Designing an antibody Fv against a bacterial HigA-family addiction module antidote protein

Target sequence (residues cited without a prefix): MDKELADIHPGEILFEDFLKPMNLSAYKLAKDTKIDPKRISDIVHGRRAISVDTALRFSQYFGNSAEFWLNIQNHFDLEQKKKELKKELKEIRRFIPIEKAS

Starting Fv (heavy chain H: and light chain L:, each numbered sequentially): VH: EVKLVESGGGLVKPGGSLKLSCAASGFDLGDNVMSWVRQTPEKRLEWVATIYQVSGAIYSLDSVKGRFTFFRDNARNTLYLQMSSLRSEDTAMYFCSRNSPGSYLTYWGQGTLVTVSS VL: DVLMTQTPLSLPVGLGDQASISCRSSQSLYSPFGYDKLEWYLQKPGQSPKLLIYKNSNRASGVPDRFSGSGSGTDFTLKISRVEAEDLGVYYCFQSYDNLPTFGGGTKLEIK

Folding the sequences together gives this model.
Amino acid sequence: MDKELADIHPGEILFEDFLKPMNLSAYKLAKDTKIDPKRISDIVHGRRAISVDTALRFSQYFGNSAEFWLNIQNHFDLEQKKKELKKELKEIRRFIPIEKAS
Amino acid sequence: EVKLVESGGGLVKPGGSLKLSCAASGFDLGDNVMSWVRQTPEKRLEWVATIYQVSGAIYSLDSVKGRFTFFRDNARNTLYLQMSSLRSEDTAMYFCSRNSPGSYLTYWGQGTLVTVSS
Amino acid sequence: DVLMTQTPLSLPVGLGDQASISCRSSQSLYSPFGYDKLEWYLQKPGQSPKLLIYKNSNRASGVPDRFSGSGSGTDFTLKISRVEAEDLGVYYCFQSYDNLPTFGGGTKLEIK
Repeated sequence: MDKELADIHPGEILFEDFLKPMNLSAYKLAKDTKIDPKRISDIVHGRRAISVDTALRFSQYFGNSAEFWLNIQNHFDLEQKKKELKKELKEIRRFIPIEKAS
Repeated sequence: EVKLVESGGGLVKPGGSLKLSCAASGFDLGDNVMSWVRQTPEKRLEWVATIYQVSGAIYSLDSVKGRFTFFRDNARNTLYLQMSSLRSEDTAMYFCSRNSPGSYLTYWGQGTLVTVSS
Repeated sequence: DVLMTQTPLSLPVGLGDQASISCRSSQSLYSPFGYDKLEWYLQKPGQSPKLLIYKNSNRASGVPDRFSGSGSGTDFTLKISRVEAEDLGVYYCFQSYDNLPTFGGGTKLEIK
């Protein structure tokens, strides 16, 4: 797992790997994908997650898979949640199965 | 594990051509942004190009435009640099790198040496 | 183009000393995401460059905490709080702000 990808909001990936090198504005992206411009701005600035609907629209527009967007979002969410729940997760005892002799 | 192996370097006369390869393993080349960087005999590092896989955008040094062509073969998981009209100032160790948005040149290969000399 | 000016060009140190390397950019590297697009690389003798610091202050995986990056905007500093023999090599700063990224000239860290 790439540590840098796990720590980076998907909006930063959208900007750095797509918008900036393509000279594509957030406004034009919003217009061409028919997503509310405020929603795109929030994604780019790290305030909003990429939903399944947005991932499908980005996939159609950019030509990559919807799974690309969902996987980077899932990795980010998982890493953030691990930090938030660290103490609570340590309180959950691992299930120890009782092996049944047959 | 991410691994990059450059090859194809050698000795060539001014005006000559050379094709470099960057074989990638541990990740899918087609899903990643890739760069070429060179190091001169004076140990200066110089970014050469970045190849954005989805957009098809290629950014490169002005001094290599029209002389260097960048392309990849996703089936072989290999990035290529075709050099032509080589000059003495192109003499360098050539590295390929996989980019990340949070850190541009995150993973580096070992490099392949290109020497342009009469 | 963004010019990256690195000083000093050579930095002799004793083992255990603190080292400080300066990097200045010709324009601000501050991104819309609230950090500077500034990286530091170390090239040890006989090796390829390796990422040391990204986003100006974040250590890459496996980098000891004696390395720290600071500064903002156009003025950046890499510090090594206690130099070890494995830290010797050439340090490069790098801006990744625009589509035409550039390196500093390098600083050779060597035994005094």

All structures and binding effects described here come from computation rather than measurement.

Design 1. H:Y52R in CDR-H2 and L:Y97G in CDR-L3 are predicted to diminish binding sharply. In the starting design, H:Tyr52 lies against target Asp17 and Pro21, and the L:Tyr97 backbone hydrogen-bonds to Lys20. The variant has no reliable placement on the target, so neither edit can be singled out.

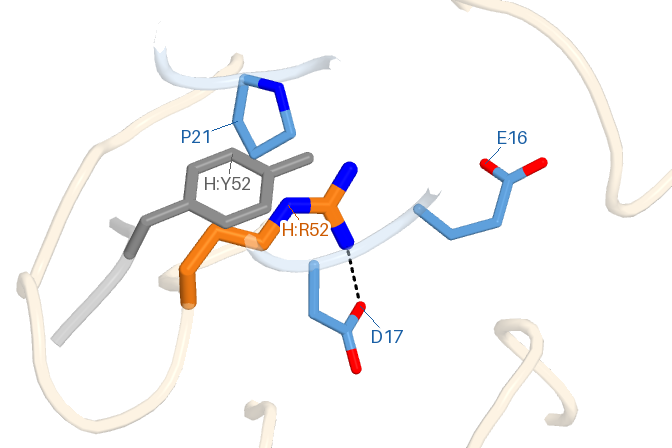
H:Y52R near Asp17 and Pro21, with the old side chain gray, the new one orange and target residues blue. These views use one predicted model apiece and draw its polar contacts as dashes; the description keeps to bonds found in a majority of the models.

Design 2. With H:T106D in CDR-H3 and L:K55R in CDR-L2, the modelled interface deteriorates. H:106 makes no stable contact either way, while L:Arg55 keeps the lysine's salt bridge to Glu12 and adds packing on Ile8. L:Lys37 now sits near Lys20, and repulsion between them may contribute.

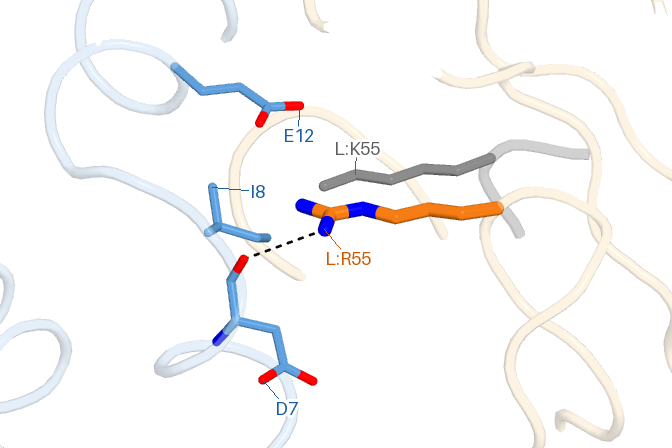
L:K55R with target Asp7, Ile8 and Glu12.

Design 3. H:R98Y and H:G102A in CDR-H3, with L:D98W in CDR-L3, greatly diminish predicted binding. H:Arg98 had formed a salt bridge with Asp2, which tyrosine cannot replace; the other positions only grazed the target. No dependable complex emerges, leaving the cause uncertain.

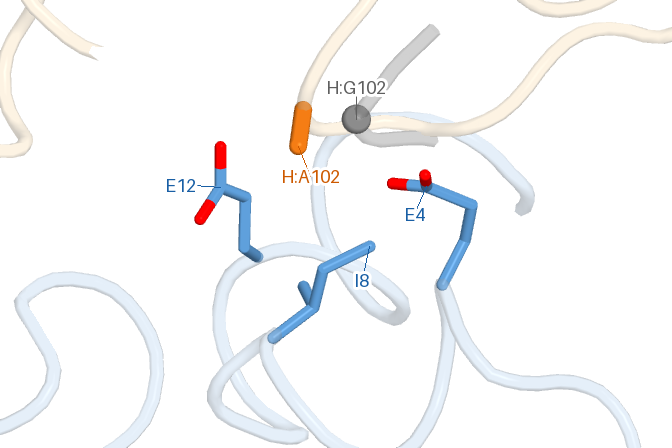
H:G102A with target Glu4, Ile8 and Glu12.

Design 4. The edits are H:Y52W, L:F33Y in CDR-L1, and L:S96G and L:Y97E in CDR-L3, and the modelled interface deteriorates. Tryptophan preserves the Asp17 and Pro21 packing, and L:Tyr33 hydrogen-bonds to the Gly11 and Val44 backbones. L:Glu97 forms a salt bridge with Lys20, but the backbone-mediated hydrogen bonds from L:96, L:97 and L:Asn99 to that residue disappear, perhaps a poor trade.

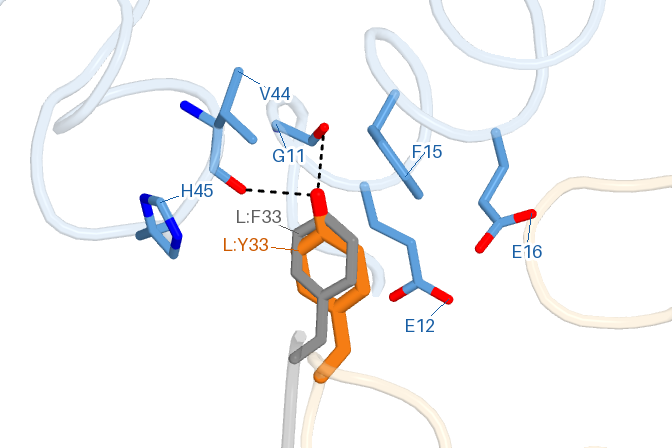
L:F33Y with target Gly11, Phe15 and Val44.

Design 5. Combining H:V33I in CDR-H1, H:Y59F, H:G102E and the framework edit L:Y54W is predicted to diminish binding severely. H:Val33 had packed on Asp17, and H:Tyr59 in CDR-H2 had hydrogen-bonded to the Pro21 backbone, which phenylalanine's side chain cannot do. H:Glu102 also brings negative charge toward Glu12, but without a credible pose these remain suspicions.

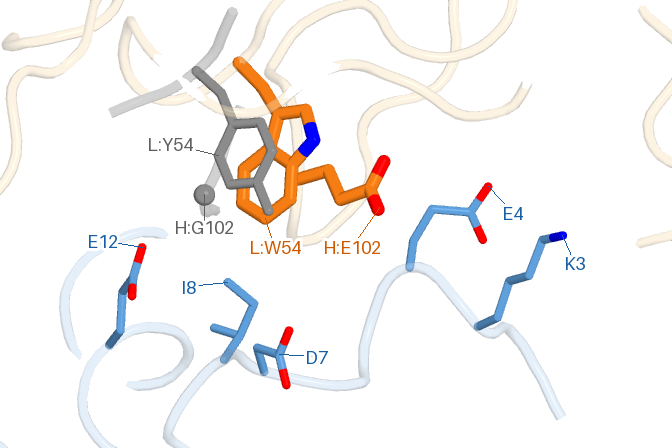
H:G102E and L:Y54W with target Glu4, Asp7, Ile8 and Glu12.

Design 6. Under H:Y52M, L:P32F, L:Y35R and L:Y54F, the modelled interface deteriorates drastically. The edits remove the ring against Asp17 and Pro21, and the CDR-L1 tyrosine that packed on and hydrogen-bonded to Glu12. Arginine might seem suited to that glutamate, but no trustworthy pose shows such a pairing.

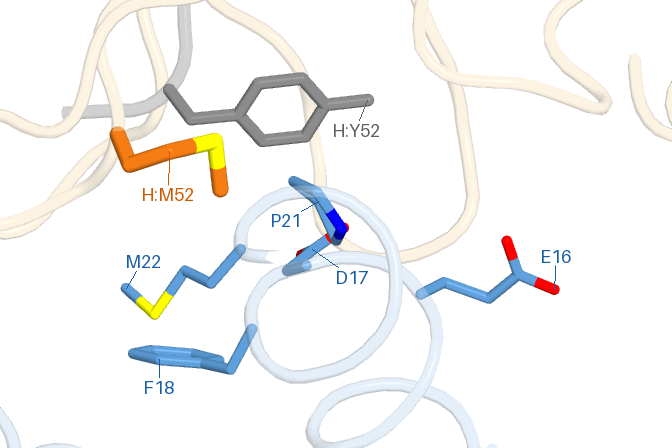
H:Y52M with target Asp17, Phe18 and Pro21.

Design 7. H:T106V and L:P32I are predicted to boost binding. H:Val106 packs on Leu5, where threonine had no lasting contact, and L:Ile32 in CDR-L1 reaches Phe15, where proline only brushed His45. Both pair nonpolar side chains, a plausible source of the gain, and the H:Gly102 backbone adds a hydrogen bond to Asp17. Both edits enter the running best.

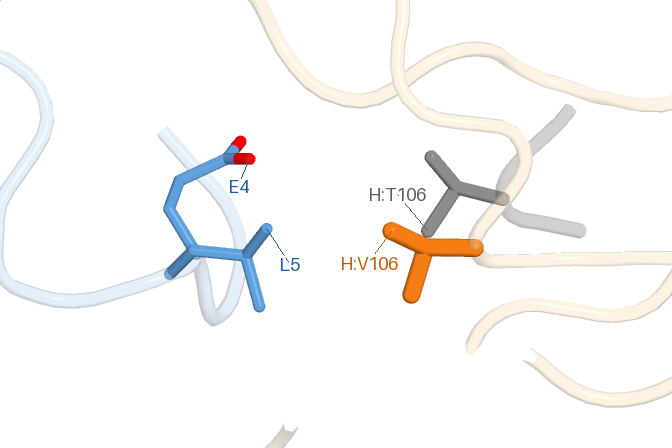
H:T106V with target Glu4 and Leu5.

Design 8. Adding L:Y54H and L:S96N diminishes predicted binding. Leu5 loses its packing against L:Tyr54 and H:Val106, the L:96 backbone no longer bonds to Lys20, and H:Tyr104 releases Glu12. These scattered losses may outweigh the new packing elsewhere.

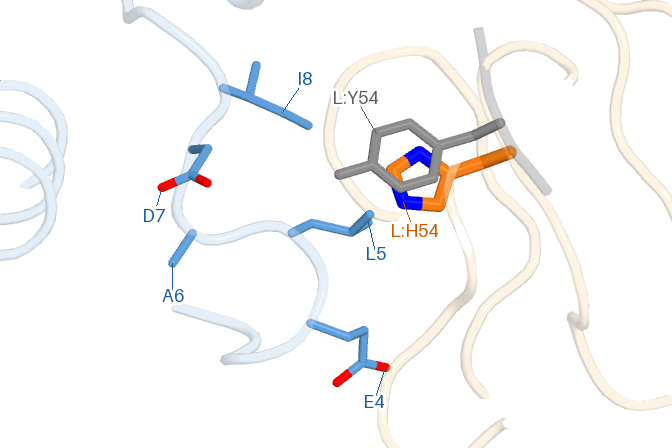
L:Y54H with target Glu4, Leu5 and Asp7.

Design 9. H:Y52F, H:Y59V, H:G102D and L:Y54V leave predicted binding about unchanged. The pose shifts, yet H:Phe52 still covers Asp17 and Pro21, suggesting that this packing needs no hydroxyl. H:Val59 keeps Pro21 packing without the hydrogen bond, H:Asp102 trades the Asp17 bond for contact with Ile8, and L:Val54 leaves Leu5. The running best remains design 7.

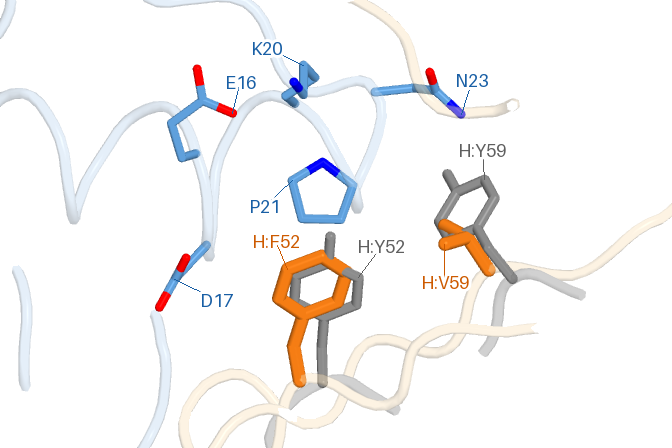
H:Y52F and H:Y59V with target Asp17, Lys20 and Pro21.

Design 10. With H:D31E, H:Q53I, L:N56G and L:D98T, the modelled interface improves. Previously neither heavy-chain position held the target. Now the longer H:Glu31 in CDR-H1 hydrogen-bonds to Ser65, and H:Ile53 in CDR-H2 packs on Phe18, Asn64 and Phe68, a largely aromatic patch that should suit a hydrocarbon side chain. The light-chain edits add no direct contact, but all four carry forward.

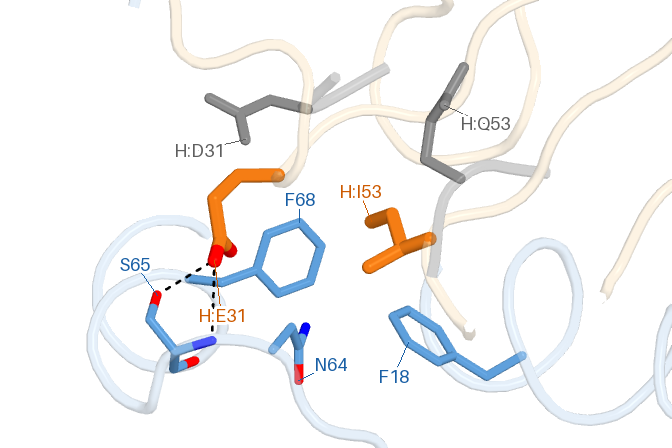
H:Q53I and H:D31E with target Phe18, Asn64, Ser65 and Phe68.

Design 11. H:V54L, H:R98S and H:P101V are predicted to diminish binding. In CDR-H2, leucine gains Phe68 but gives up valine's contacts with Met22 and Phe62. Serine drops the salt bridge that H:Arg98 had been making with Glu4. H:Val101 adds Ile8 packing, apparently too little to compensate, as H:Glu31 also loses Ser65.

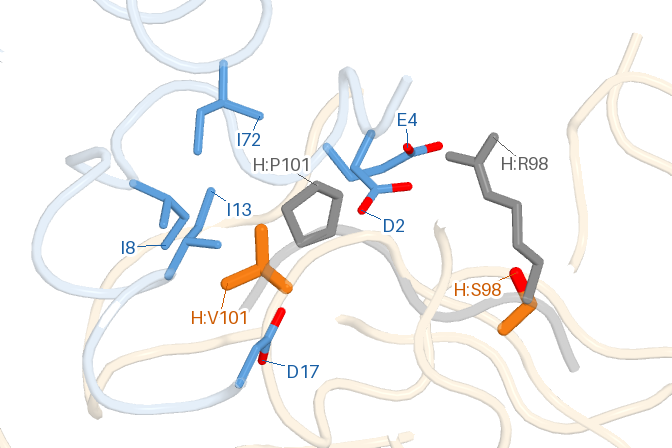
H:P101V and H:R98S with target Glu4, Ile8 and Ile13.

Design 12. The set H:I53L, H:S103L, L:A60F and L:N99L makes the modelled interface deteriorate. H:Leu53 keeps both phenylalanines but loses Asn64, while L:Phe60 in CDR-L2 gains packing on Glu4 and Leu5. The other leucines forfeit hydrogen bonds, from H:Ser103 to Asp17 and from L:Asn99 to the Lys20 backbone. Added hydrophobic bulk seems not to repay these losses.

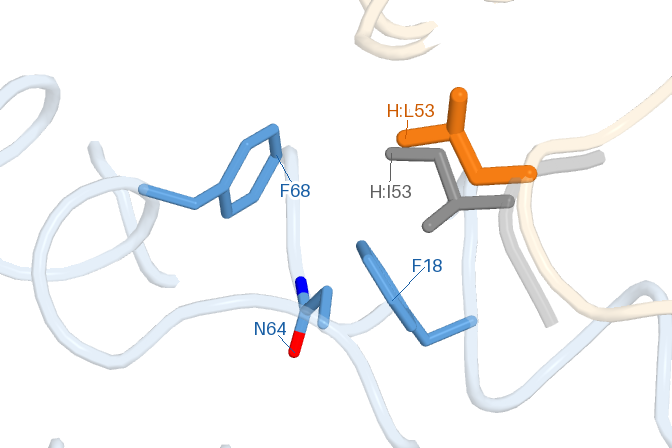
H:I53L with target Phe18, Asn64 and Phe68.

Design 13. After H:E31I, H:S103Y and L:F33Y, predicted binding diminishes steeply. Isoleucine cannot maintain the Ser65 hydrogen bonds, H:Tyr103 no longer bonds to Asp17, and H:Ile53 comes off its patch entirely. L:Tyr33 packs on Phe15, Val44 and His45 just as phenylalanine did, which points toward the heavy-chain edits.

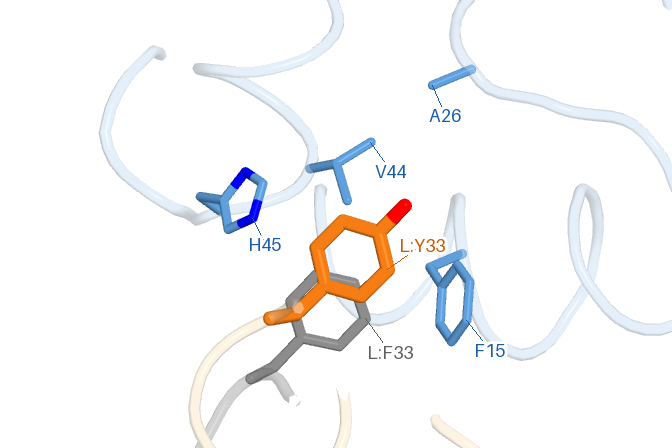
L:F33Y with target Phe15, Val44 and His45.

Design 14. H:Y52M, L:F33N and L:Y35R cause the modelled interface to deteriorate badly. Methionine keeps Pro21 but loses Asp17. The small, polar L:Asn33 abandons Phe15, Val44 and His45 for Glu12, and L:Arg35 leaves Glu12 despite its complementary charge. Losing this much aromatic surface is a likely cause.

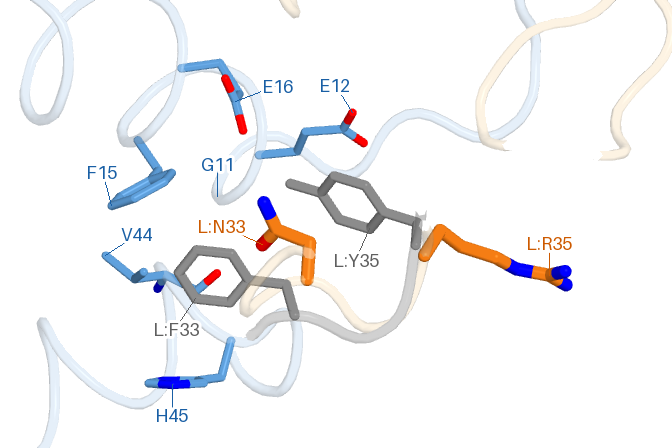
L:F33N and L:Y35R with target Glu12, Phe15, Val44 and His45.

Design 15. Together, H:I53T, H:S100I, H:G102W and L:K55R are predicted to diminish binding greatly. In CDR-H3, H:Ile100 gains Asp2 and Leu5, and H:Trp102 spreads over Ile8, Glu12, Ile13 and Glu16 but loses the backbone bond to Asp17. L:Arg55 retains Glu12. Meanwhile H:Thr53 leaves the phenylalanine patch and H:Glu31 leaves Ser65, losses that may matter more than the gains.

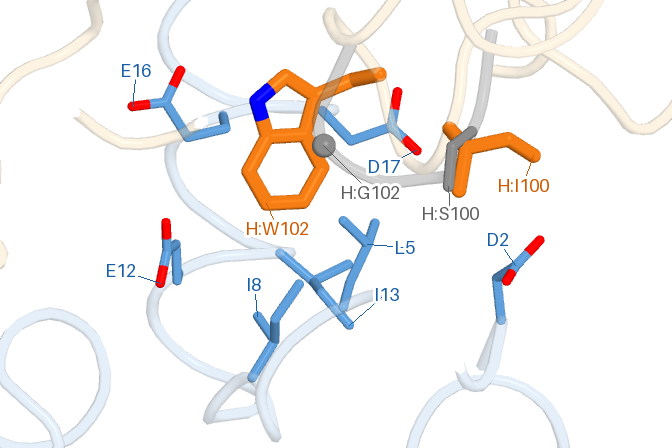
H:G102W and H:S100I with target Leu5, Ile8, Glu12 and Glu16, the old binder overlaid on the new pose.

Design 16. H:S103N and H:Y104R in CDR-H3, with L:Y54H, are predicted to boost binding. The edited residues give up hydrogen bonds to Asp17 and Glu12 and packing on Leu5, so their own contacts do not explain the gain. The pose shifts, bringing H:Glu31 onto Phe68 and H:Pro101 onto Ile8 and Glu12, and arginine's charge may suit this acidic surface. All three edits join the running best.

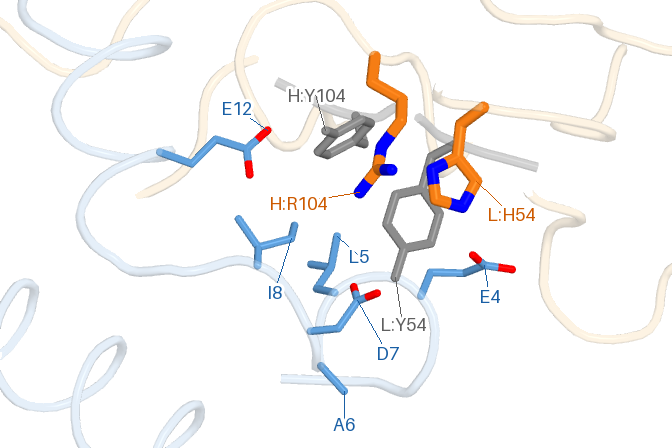
H:Y104R and L:Y54H with target Glu4, Leu5, Ile8 and Glu12.

Design 17. With H:S100E, H:G102H and L:F33Y, the modelled interface deteriorates. H:Glu100 loosens serine's contact with Leu5, and H:His102 exchanges the Asp17 backbone bond for a bond to Glu12 and nearby packing. L:Tyr33 bonds to the Gly11 and Val44 backbones but loses Val44 packing. H:Pro101 leaves Glu12 and Glu16, suggesting a less favorable seating of CDR-H3.

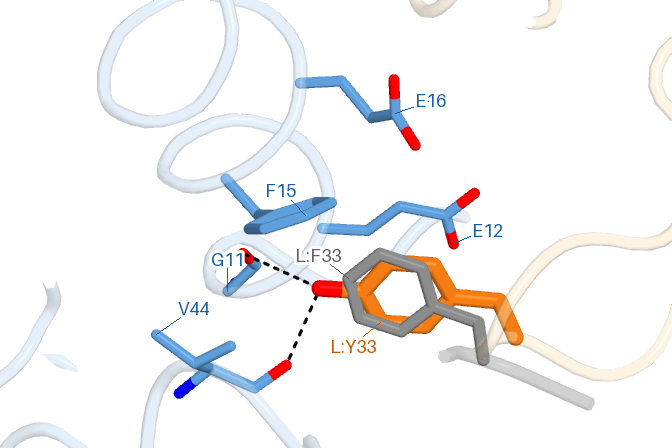
L:F33Y with target Gly11, Glu12, Phe15 and Val44.

Design 18. H:Y52V and L:F33L diminish predicted binding markedly. Leucine retains the ring's partners, Glu12, Phe15 and Val44. Valine, like methionine earlier, holds Pro21 but not Asp17, and neighboring H:Ile53 loses Phe18 and Phe68. The ring at H:52 may help seat CDR-H2, although it is never edited alone.

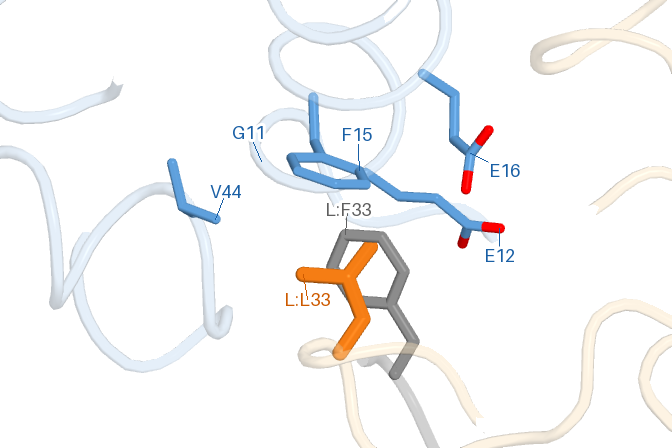
L:F33L with target Glu12, Phe15 and Val44.

The overall best is design 16, with a confidently modelled interface and predicted binding far above that of the start. It carries H:D31E, H:Q53I, H:S103N, H:Y104R, H:T106V, L:P32I, L:Y54H, L:N56G and L:D98T.

Final sequence: VH: EVKLVESGGGLVKPGGSLKLSCAASGFDLGENVMSWVRQTPEKRLEWVATIYIVSGAIYSLDSVKGRFTFFRDNARNTLYLQMSSLRSEDTAMYFCSRNSPGNRLVYWGQGTLVTVSS VL: DVLMTQTPLSLPVGLGDQASISCRSSQSLYSIFGYDKLEWYLQKPGQSPKLLIHKGSNRASGVPDRFSGSGSGTDFTLKISRVEAEDLGVYYCFQSYTNLPTFGGGTKLEIK

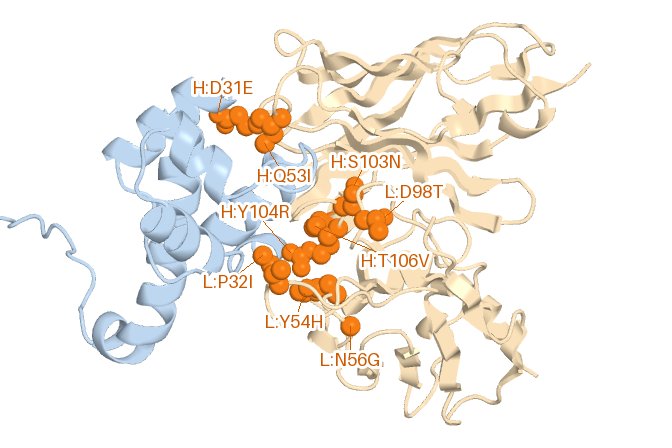
The final complex, with the target pale blue, the binder pale orange and side chains that differ from the start as orange spheres.

Against this target, the predictions favor an aromatic ring at H:52 over Asp17 and Pro21, flanked by branched hydrophobic H:Ile53 and H:Val54 on Phe18, Met22, Phe62 and Phe68. Glutamate at H:31 supplies a hydrogen bond to Ser65. In CDR-H3, they favor nonpolar H:Pro101 and H:Val106 near the target's N-terminal stretch, with H:Gly102 bonding to Asp17. On the light chain, they favor hydrophobic L:Ile32 and L:Phe33 on Phe15, L:Tyr35 at Glu12, positively charged L:Lys37 at Glu16, and hydrogen bonds from the L:Tyr97 backbone and L:Asn99 to Lys20.

The predictions disfavor nonaromatic residues at H:52, small polar ones at H:53 or L:33, arginine at L:35, and added bulk that displaces existing hydrogen bonds. Every design combines several edits, so these preferences are inferences from combinations.